# Designing a minibinder against a bacterial DUF4258 domain-containing protein

The target is a bacterial DUF4258 domain-containing protein.

Target sequence: MKTSPHFEYSVLKNHTEANHTEWIEAVLRNPVATEVQNDGRIKHWGYIAEVQRYMRVVTLEDRETVLTVFFDRNFGRRARRGTS

Starting binder sequence: SPQDEADIRNLIRKLRLAAEFHRMQTAEIRAAGESGGEKRRKLRELAEDYRLFNESTLEGLRELLQ

A model of the two together, with the target as the first chain:
């Protein structure tokens, strides 16, 4: 993956999600869902078994340049409900 | 909910750290011995990266508030 400078500083170097770049890379490599935004940015979701939560990774249209990440509780809720 | 509040605080913290980084990098570019044209180019690129980070992070924050 590539990282934007503001993402690298505010997320990676200041360790809000530090030491978990392997989780971000795993989500990008094999996402369980993706969503392309109207402006070309792409949301990727993946399940992180270590914490039992879904992570959302947002990239530019290249699917490589990471802009932000966070744990998306609403996606997990939607995934369980989608079989009704 | 308590979990949503924690996620919101984490996103706000990321926004604050990015603003700090942007201010520091802007000051470094302005202090460099480069030409004004080079400084303007570098500042434009930094501002675009800042905008993309902020827009993506604020979008996540907005969704948590719904």
């Amino acid at each position: 993956m590539k990282t934007s400078p503001h993402f690298e500083y505010s997320v990676l170097k200041n360790h809000t999600e530090a030491n978990h770049t392997e989780w971000i890379e795993a989500v990008l490599r094999n996402p369980v869902a993706t969503e392309v935004q109207n402006d070309g940015r792409i949301k990727h979701w993946g399940y992180i078994a270590e914490v039992q939560r879904y992570m959302r990774v947002v990239t530019l249209e290249d699917r490589e340049t990471v802009l932000t990440v966070f744990f998306d509780r609403n996606f997990g809720r939607r995934a369980r409900r989608g079989t009704s | 909910s308590p979990q949503d509040e924690a996620d919101i605080r984490n996103l706000i913290r990321k926004l604050r750290l990015a603003a700090e980084f942007h201010r520091m990098q802007t000051a470094e570019i302005r202090a460099a011995g480069e030409s004004g044209g080079e400084k303007r180019r570098k500042l434009r690129e930094l501002a675009e990266d800042y905008r993309l980070f902020n827009e993506s992070t604020l979008e996540g924050l907005r969704e948590l508030l719904q």

All structures and binding outcomes here are computational predictions, and none comes from an experiment.

## 1. Gly60Trp

The incumbent, meaning the best design so far, is at first the starting binder. Its Gly60, in helix 2, only grazes the target's Arg56 and Phe70, and this variant puts tryptophan there.

The predicted effect of Gly60Trp on affinity is strongly detrimental. The variant has no reliable bound structure. Glycine has no side chain, so the likely explanation is that the helix lies too close to the target here to admit an indole ring.

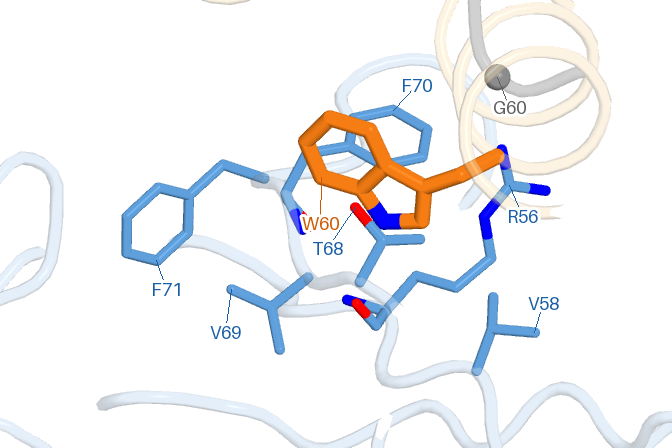
Gly60Trp, overlaid on the incumbent's pose near target Arg56 and Phe70, with the old side chain in gray, the new one in orange and target residues in blue. Dashes in these pictures mark polar contacts in a single prediction; the text counts only contacts that most of the models share.

## 2. Tyr50Leu

The binder's Tyr50, also in helix 2, rests against the target's His6. If leucine is introduced, the predicted verdict for binding is impairment.

No dependable pose emerges. Leucine is shorter than tyrosine and has no flat face, so it may be a poorer partner for the histidine ring. Tyr50 stays.

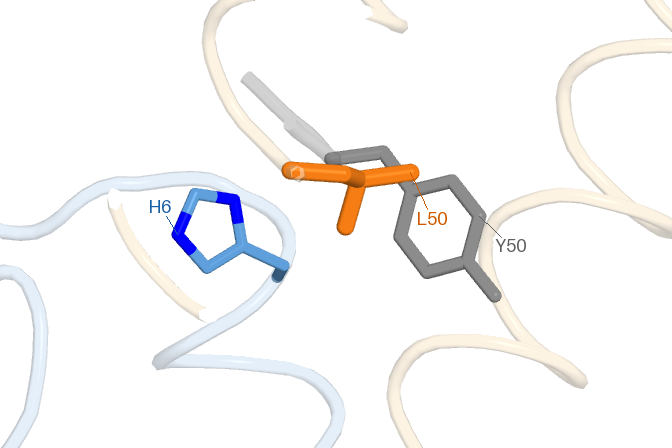
Tyr50Leu beside target His6.

## 3. Glu63Trp

Glu63, in binder helix 2, forms a salt bridge with the target's Arg56 but also lies near the like-charged target Asp72. Here a change to tryptophan lowers predicted binding sharply.

The binder can no longer be placed with confidence. Any relief from repulsion is presumably outweighed by losing the salt bridge, by the added bulk, or by both.

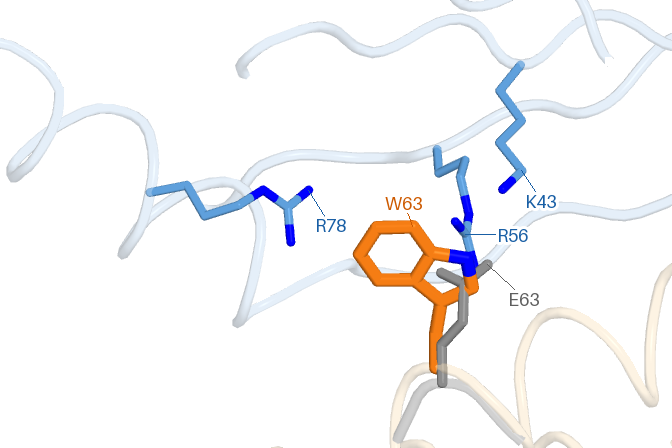
Glu63Trp, overlaid on the incumbent's pose near target Lys43, Arg56 and Arg78.

## 4. Thr57Arg

Thr57, in binder helix 2, hydrogen-bonds to Thr68 on a target strand. Per the model, Thr57Arg probably impairs recognition of the target severely.

The bound arrangement becomes uncertain. A hydrogen bond between threonines implies a close approach, which may leave little room for a long, charged arginine.

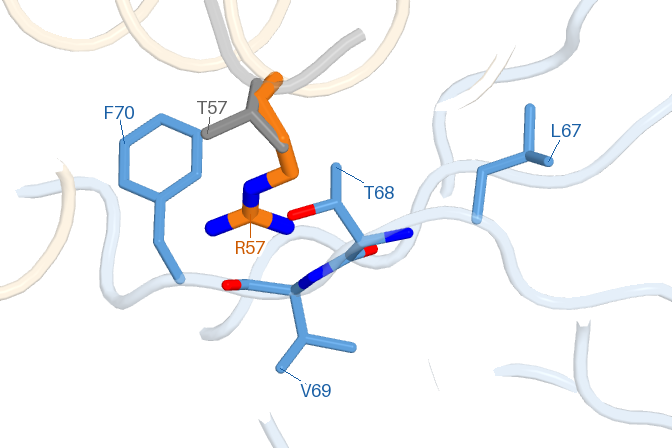
Thr57Arg, overlaid on the incumbent's pose along target Leu67, Thr68, Val69 and Phe70.

## 5. Glu59Val

Glu59, in binder helix 2, makes a salt bridge with the target's Lys43. The thing to know about Glu59Val is that it is predicted to weaken the interaction greatly.

There is no trustworthy complex to inspect. Valine cannot pair with the lysine's charge, and its β-branched side chain is less suited to a helix. Either could contribute. The starting binder remains the incumbent.

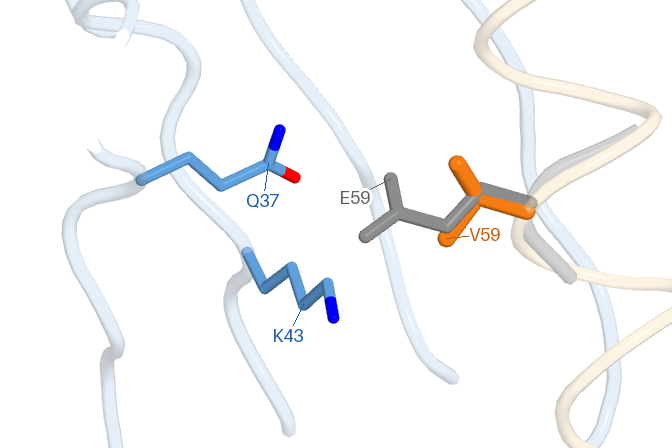
Glu59Val, overlaid on the incumbent's pose near target Gln37 and Lys43.

## 6. Tyr50Arg

This variant returns to binder Tyr50, the neighbor of target His6. Taken on its own, Tyr50Arg appears to favor binding strongly in the prediction, and the variant becomes the incumbent.

Arg50 still lies against His6. Further along the helix, binder Ser56 gains contact with target Val58, while binder Leu64 loses its packing on target Phe70. Arginine offers reach and a flat guanidinium group, which may suit the histidine ring, and helix 2 may settle a little differently. These modest contact changes do not fully explain so large a gain.

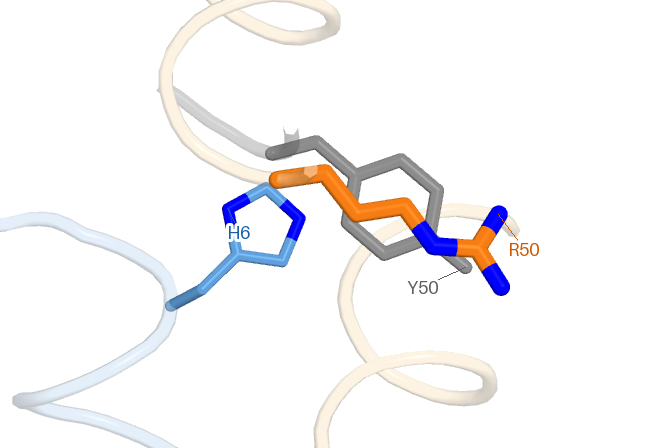
Tyr50Arg beside target His6.

## 7. Ala18Val

Ala18, in binder helix 1, touches the target's His6 from the binder's other helix. The expected effect of Ala18Val on affinity is detrimental.

Val18 keeps that contact, but its neighbors shift. Binder His22 loses its hydrogen bond to His6, and binder Lys14 and Leu17 leave target Val11 and Ser10, respectively. New contacts from helix 1 to target Lys13 and Thr16 evidently do not compensate. The extra methyl groups probably nudge the helix out of a close fit.

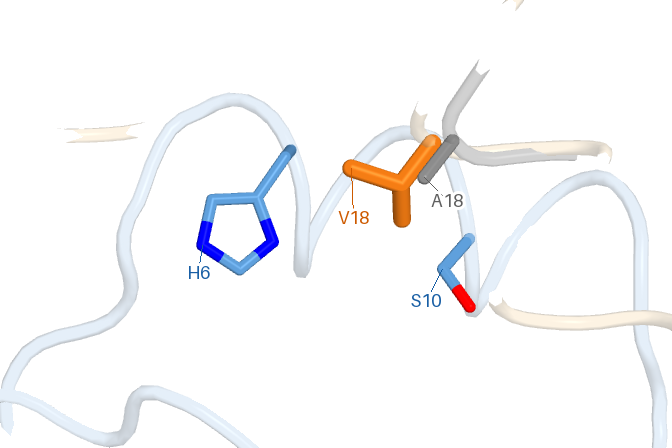
Ala18Val near target His6 and Ser10.

## 8. Ala18Thr

The incumbent still has Ala18 against target His6. If threonine is introduced instead, the computed verdict is a major impairment of binding.

Thr18 also touches His6. Binder Lys14 moves from target Val11 to Ser10, binder Leu17 moves from Ser10 to target Lys13, and binder Met24 loses target Tyr9. Threonine is branched like valine and probably crowds the site in the same way. Partly burying its hydroxyl may add a further cost.

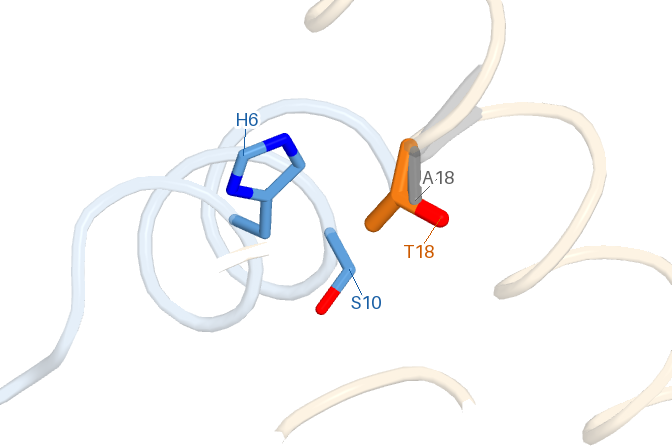
Ala18Thr near target His6 and Ser10.

## 9. Arg50Phe

The incumbent's Arg50 lies against target His6, and this mutation puts an aromatic ring back at that position. Here Arg50Phe lowers modelled binding.

Phe50 packs against His6 and hydrogen-bonds to it through its own backbone, but binder Ser56 loses contact with target Val58. Since tyrosine, leucine and phenylalanine all trail arginine, its charge or flexible reach seems to matter more than hydrophobic packing alone. Arg50 is retained.

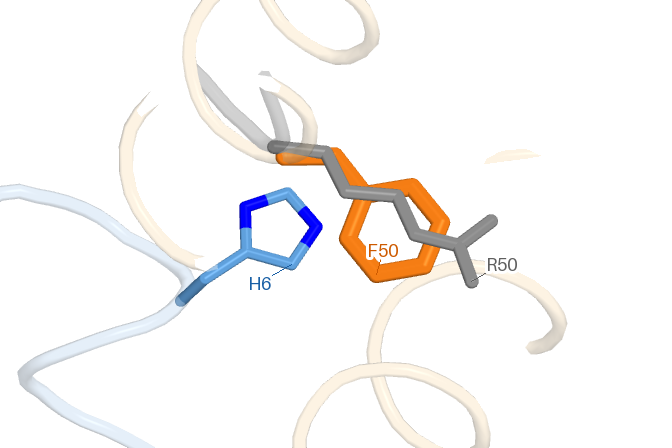
Arg50Phe beside target His6.

## 10. Leu17Ile

Leu17, in binder helix 1, sits against the target's Tyr9, Ser10 and Asn14. Per the model, Leu17Ile probably leaves recognition of the target intact.

Ile17 keeps Tyr9 and Asn14 and exchanges Ser10 for target Lys13. Binder His22 loses target His6, and binder Lys14 loses target Val11. Meanwhile binder Asn10, Glu20 and Glu59 gain contacts with target Asn14, Tyr9 and Gln37, respectively. The changes seem to balance, suggesting that either isomer can cover this surface. Leu17 stays.

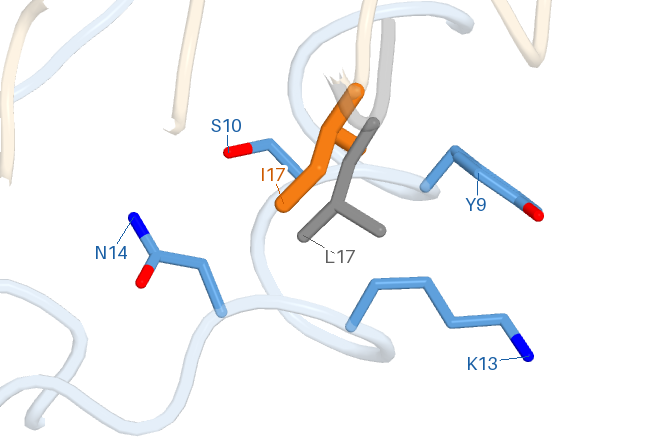
Leu17Ile among target Tyr9, Ser10, Lys13 and Asn14.

## 11. Leu11Gln

Leu11, in binder helix 1, makes a hydrophobic contact with the target's Phe70. The thing to know about Leu11Gln is that it is expected to leave the interaction about as it was.

Gln11 only brushes Phe70. Among other shifts, binder Lys14 trades its contact with target Val11 for a hydrogen bond to target Thr68, binder Glu20 reaches target Tyr9, and binder His22 loses its hydrogen bond to target His6. The leucine's packing appears dispensable, or at least easily offset. With no gain, the incumbent stands.

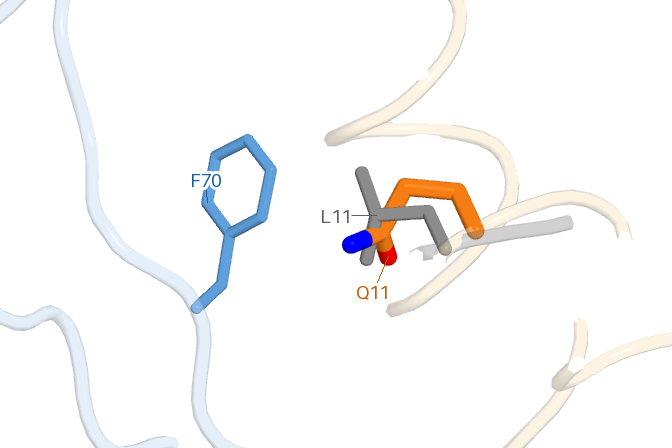
Leu11Gln beside target Phe70.

## 12. Ala18Leu

Binder Ala18, in contact with target His6, now becomes leucine. Taken on its own, this mutation appears to disfavor binding heavily in the model.

No convincing pose is found. Leucine is well suited to helices, so poor helix propensity cannot account for all the losses at this position. Size is the more likely common cause, since valine, threonine and leucine are all larger than alanine.

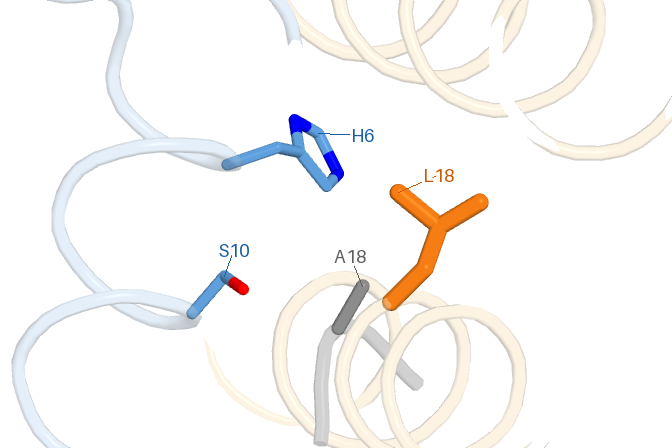
Ala18Leu near target His6 and Ser10.

## 13. Glu59Gln

Binder Glu59 pairs with target Lys43, and glutamine keeps its shape while removing its charge. The predicted effect of Glu59Gln on affinity is detrimental.

Gln59 makes only marginal contact with target Gln37 and Lys43. Binder Glu63 picks up a salt bridge to Lys43, which apparently does not make up the difference. Together with the valine variant, this points to the negative charge at position 59 as the useful feature.

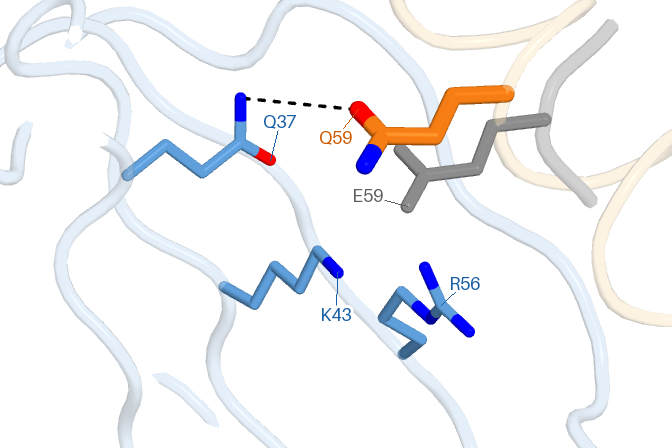
Glu59Gln near target Gln37, Lys43 and Arg56.

## 14. Leu46Glu

Leu46, in binder helix 2, is another residue that leans on target His6. If glutamate is introduced, the predicted verdict is a severe impairment of binding.

The model cannot settle on a bound structure. A carboxylate is costly to remove from water, and it probably makes a poor substitute for the nonpolar surface that leucine presents to the histidine.

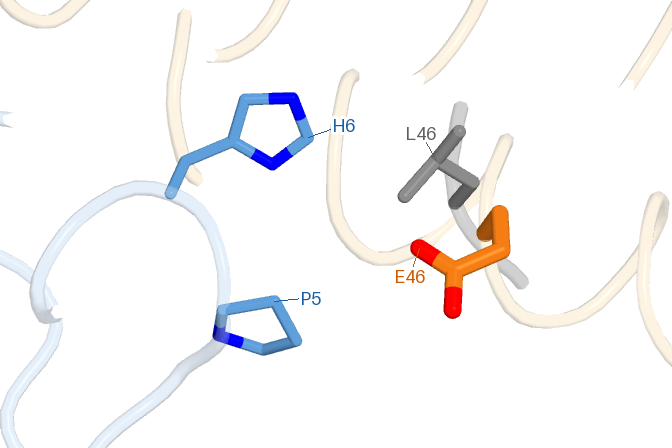
Leu46Glu, overlaid on the incumbent's pose near target Pro5 and His6.

## 15. Lys14Met

Lys14, in binder helix 1, touches target Val11 and hydrogen-bonds to the backbone of target Val69. Here Lys14Met raises predicted binding, and the variant becomes the incumbent, carrying Arg50 with it.

Met14 gives up both of the lysine's contacts and hydrogen-bonds to target Ser10 through its own backbone. Binder Phe53 also loses Val11. The contacts alone do not explain the gain. One possibility is that methionine keeps a long, flexible side chain while avoiding the cost of partly burying a charge.

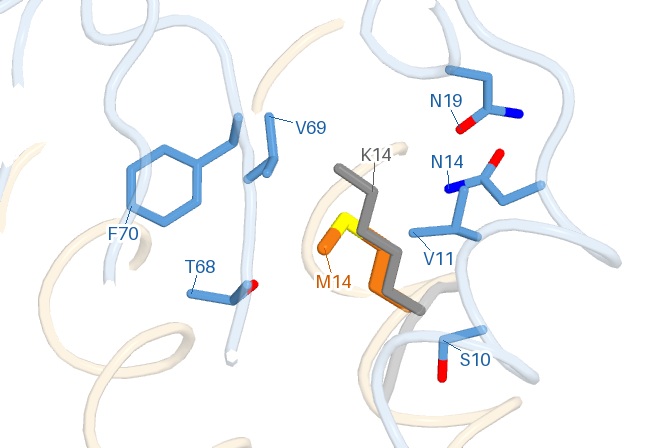
Lys14Met near target Ser10, Val11 and Val69.

## 16. Leu64Val

In the incumbent, Leu64 lies near the end of helix 2 and makes only glancing contact with the target's Arg73 and Asn74. Per the model, Leu64Val probably leaves recognition essentially unchanged.

Val64 just brushes Asn74, and binder Met24 loses target Tyr9. Position 64 seems too peripheral for a shorter side chain to matter much. The mutation is not carried forward.

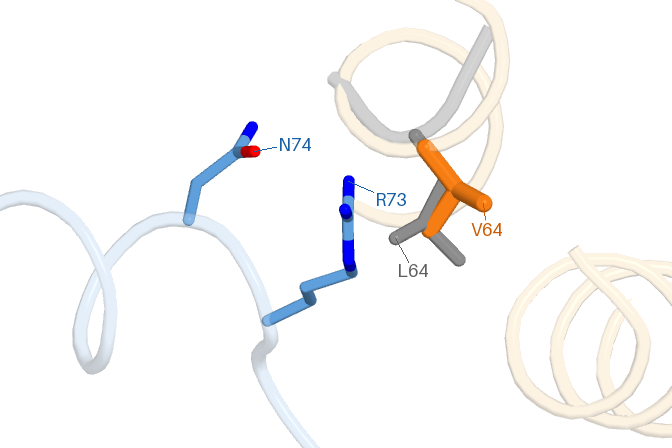
Leu64Val near target Arg73 and Asn74.

## What the target wants from a binder

The best design overall is Lys14Met/Tyr50Arg. It has a confidently modelled interface and is predicted to bind far better than the starting binder.

Final binder sequence: SPQDEADIRNLIRMLRLAAEFHRMQTAEIRAAGESGGEKRRKLRELAEDRRLFNESTLEGLRELLQ

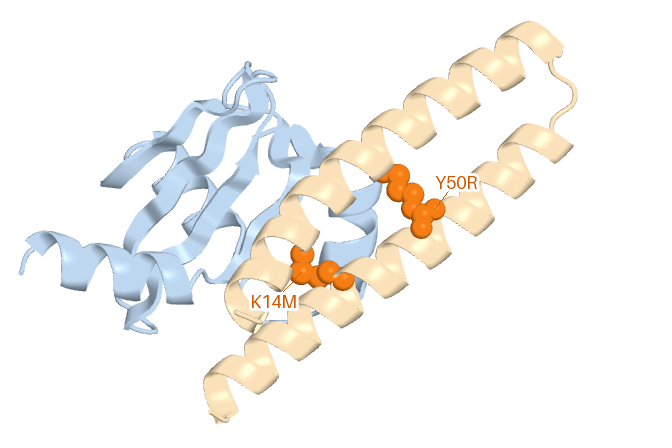
The final complex, with the target in pale blue, the binder in pale orange and the side chains changed by Lys14Met/Tyr50Arg as orange spheres.

The predictions favor a close fit around the target's His6. Binder Ala18, Phe21 and His22 approach it from helix 1, and Leu46, Asp49, Arg50 and Phe53 from helix 2. Of the residues tried, the model prefers small alanine at position 18, nonpolar leucine at 46 and arginine at 50. Phe21, His22, Asp49 and Phe53 were never varied, so their importance is inferred from contacts alone.

Along the target's strands, the predictions favor complementary polar groups and little bulk. Binder Thr57 hydrogen-bonds to target Thr68, binder Glu59 and Glu63 pair with target Lys43 and Arg56, and binder position 60 does far better as glycine than as tryptophan. In helix 1, uncharged methionine is preferred to lysine at position 14. Binder positions 11, 17 and 64 each tolerate the substitution tried, without benefit.

The changes to avoid, according to the predictions, are enlarging the binder's Ala18, putting large side chains at 57 or 60, replacing the glutamates at 59 or 63 with uncharged residues, and placing an acidic side chain at 46.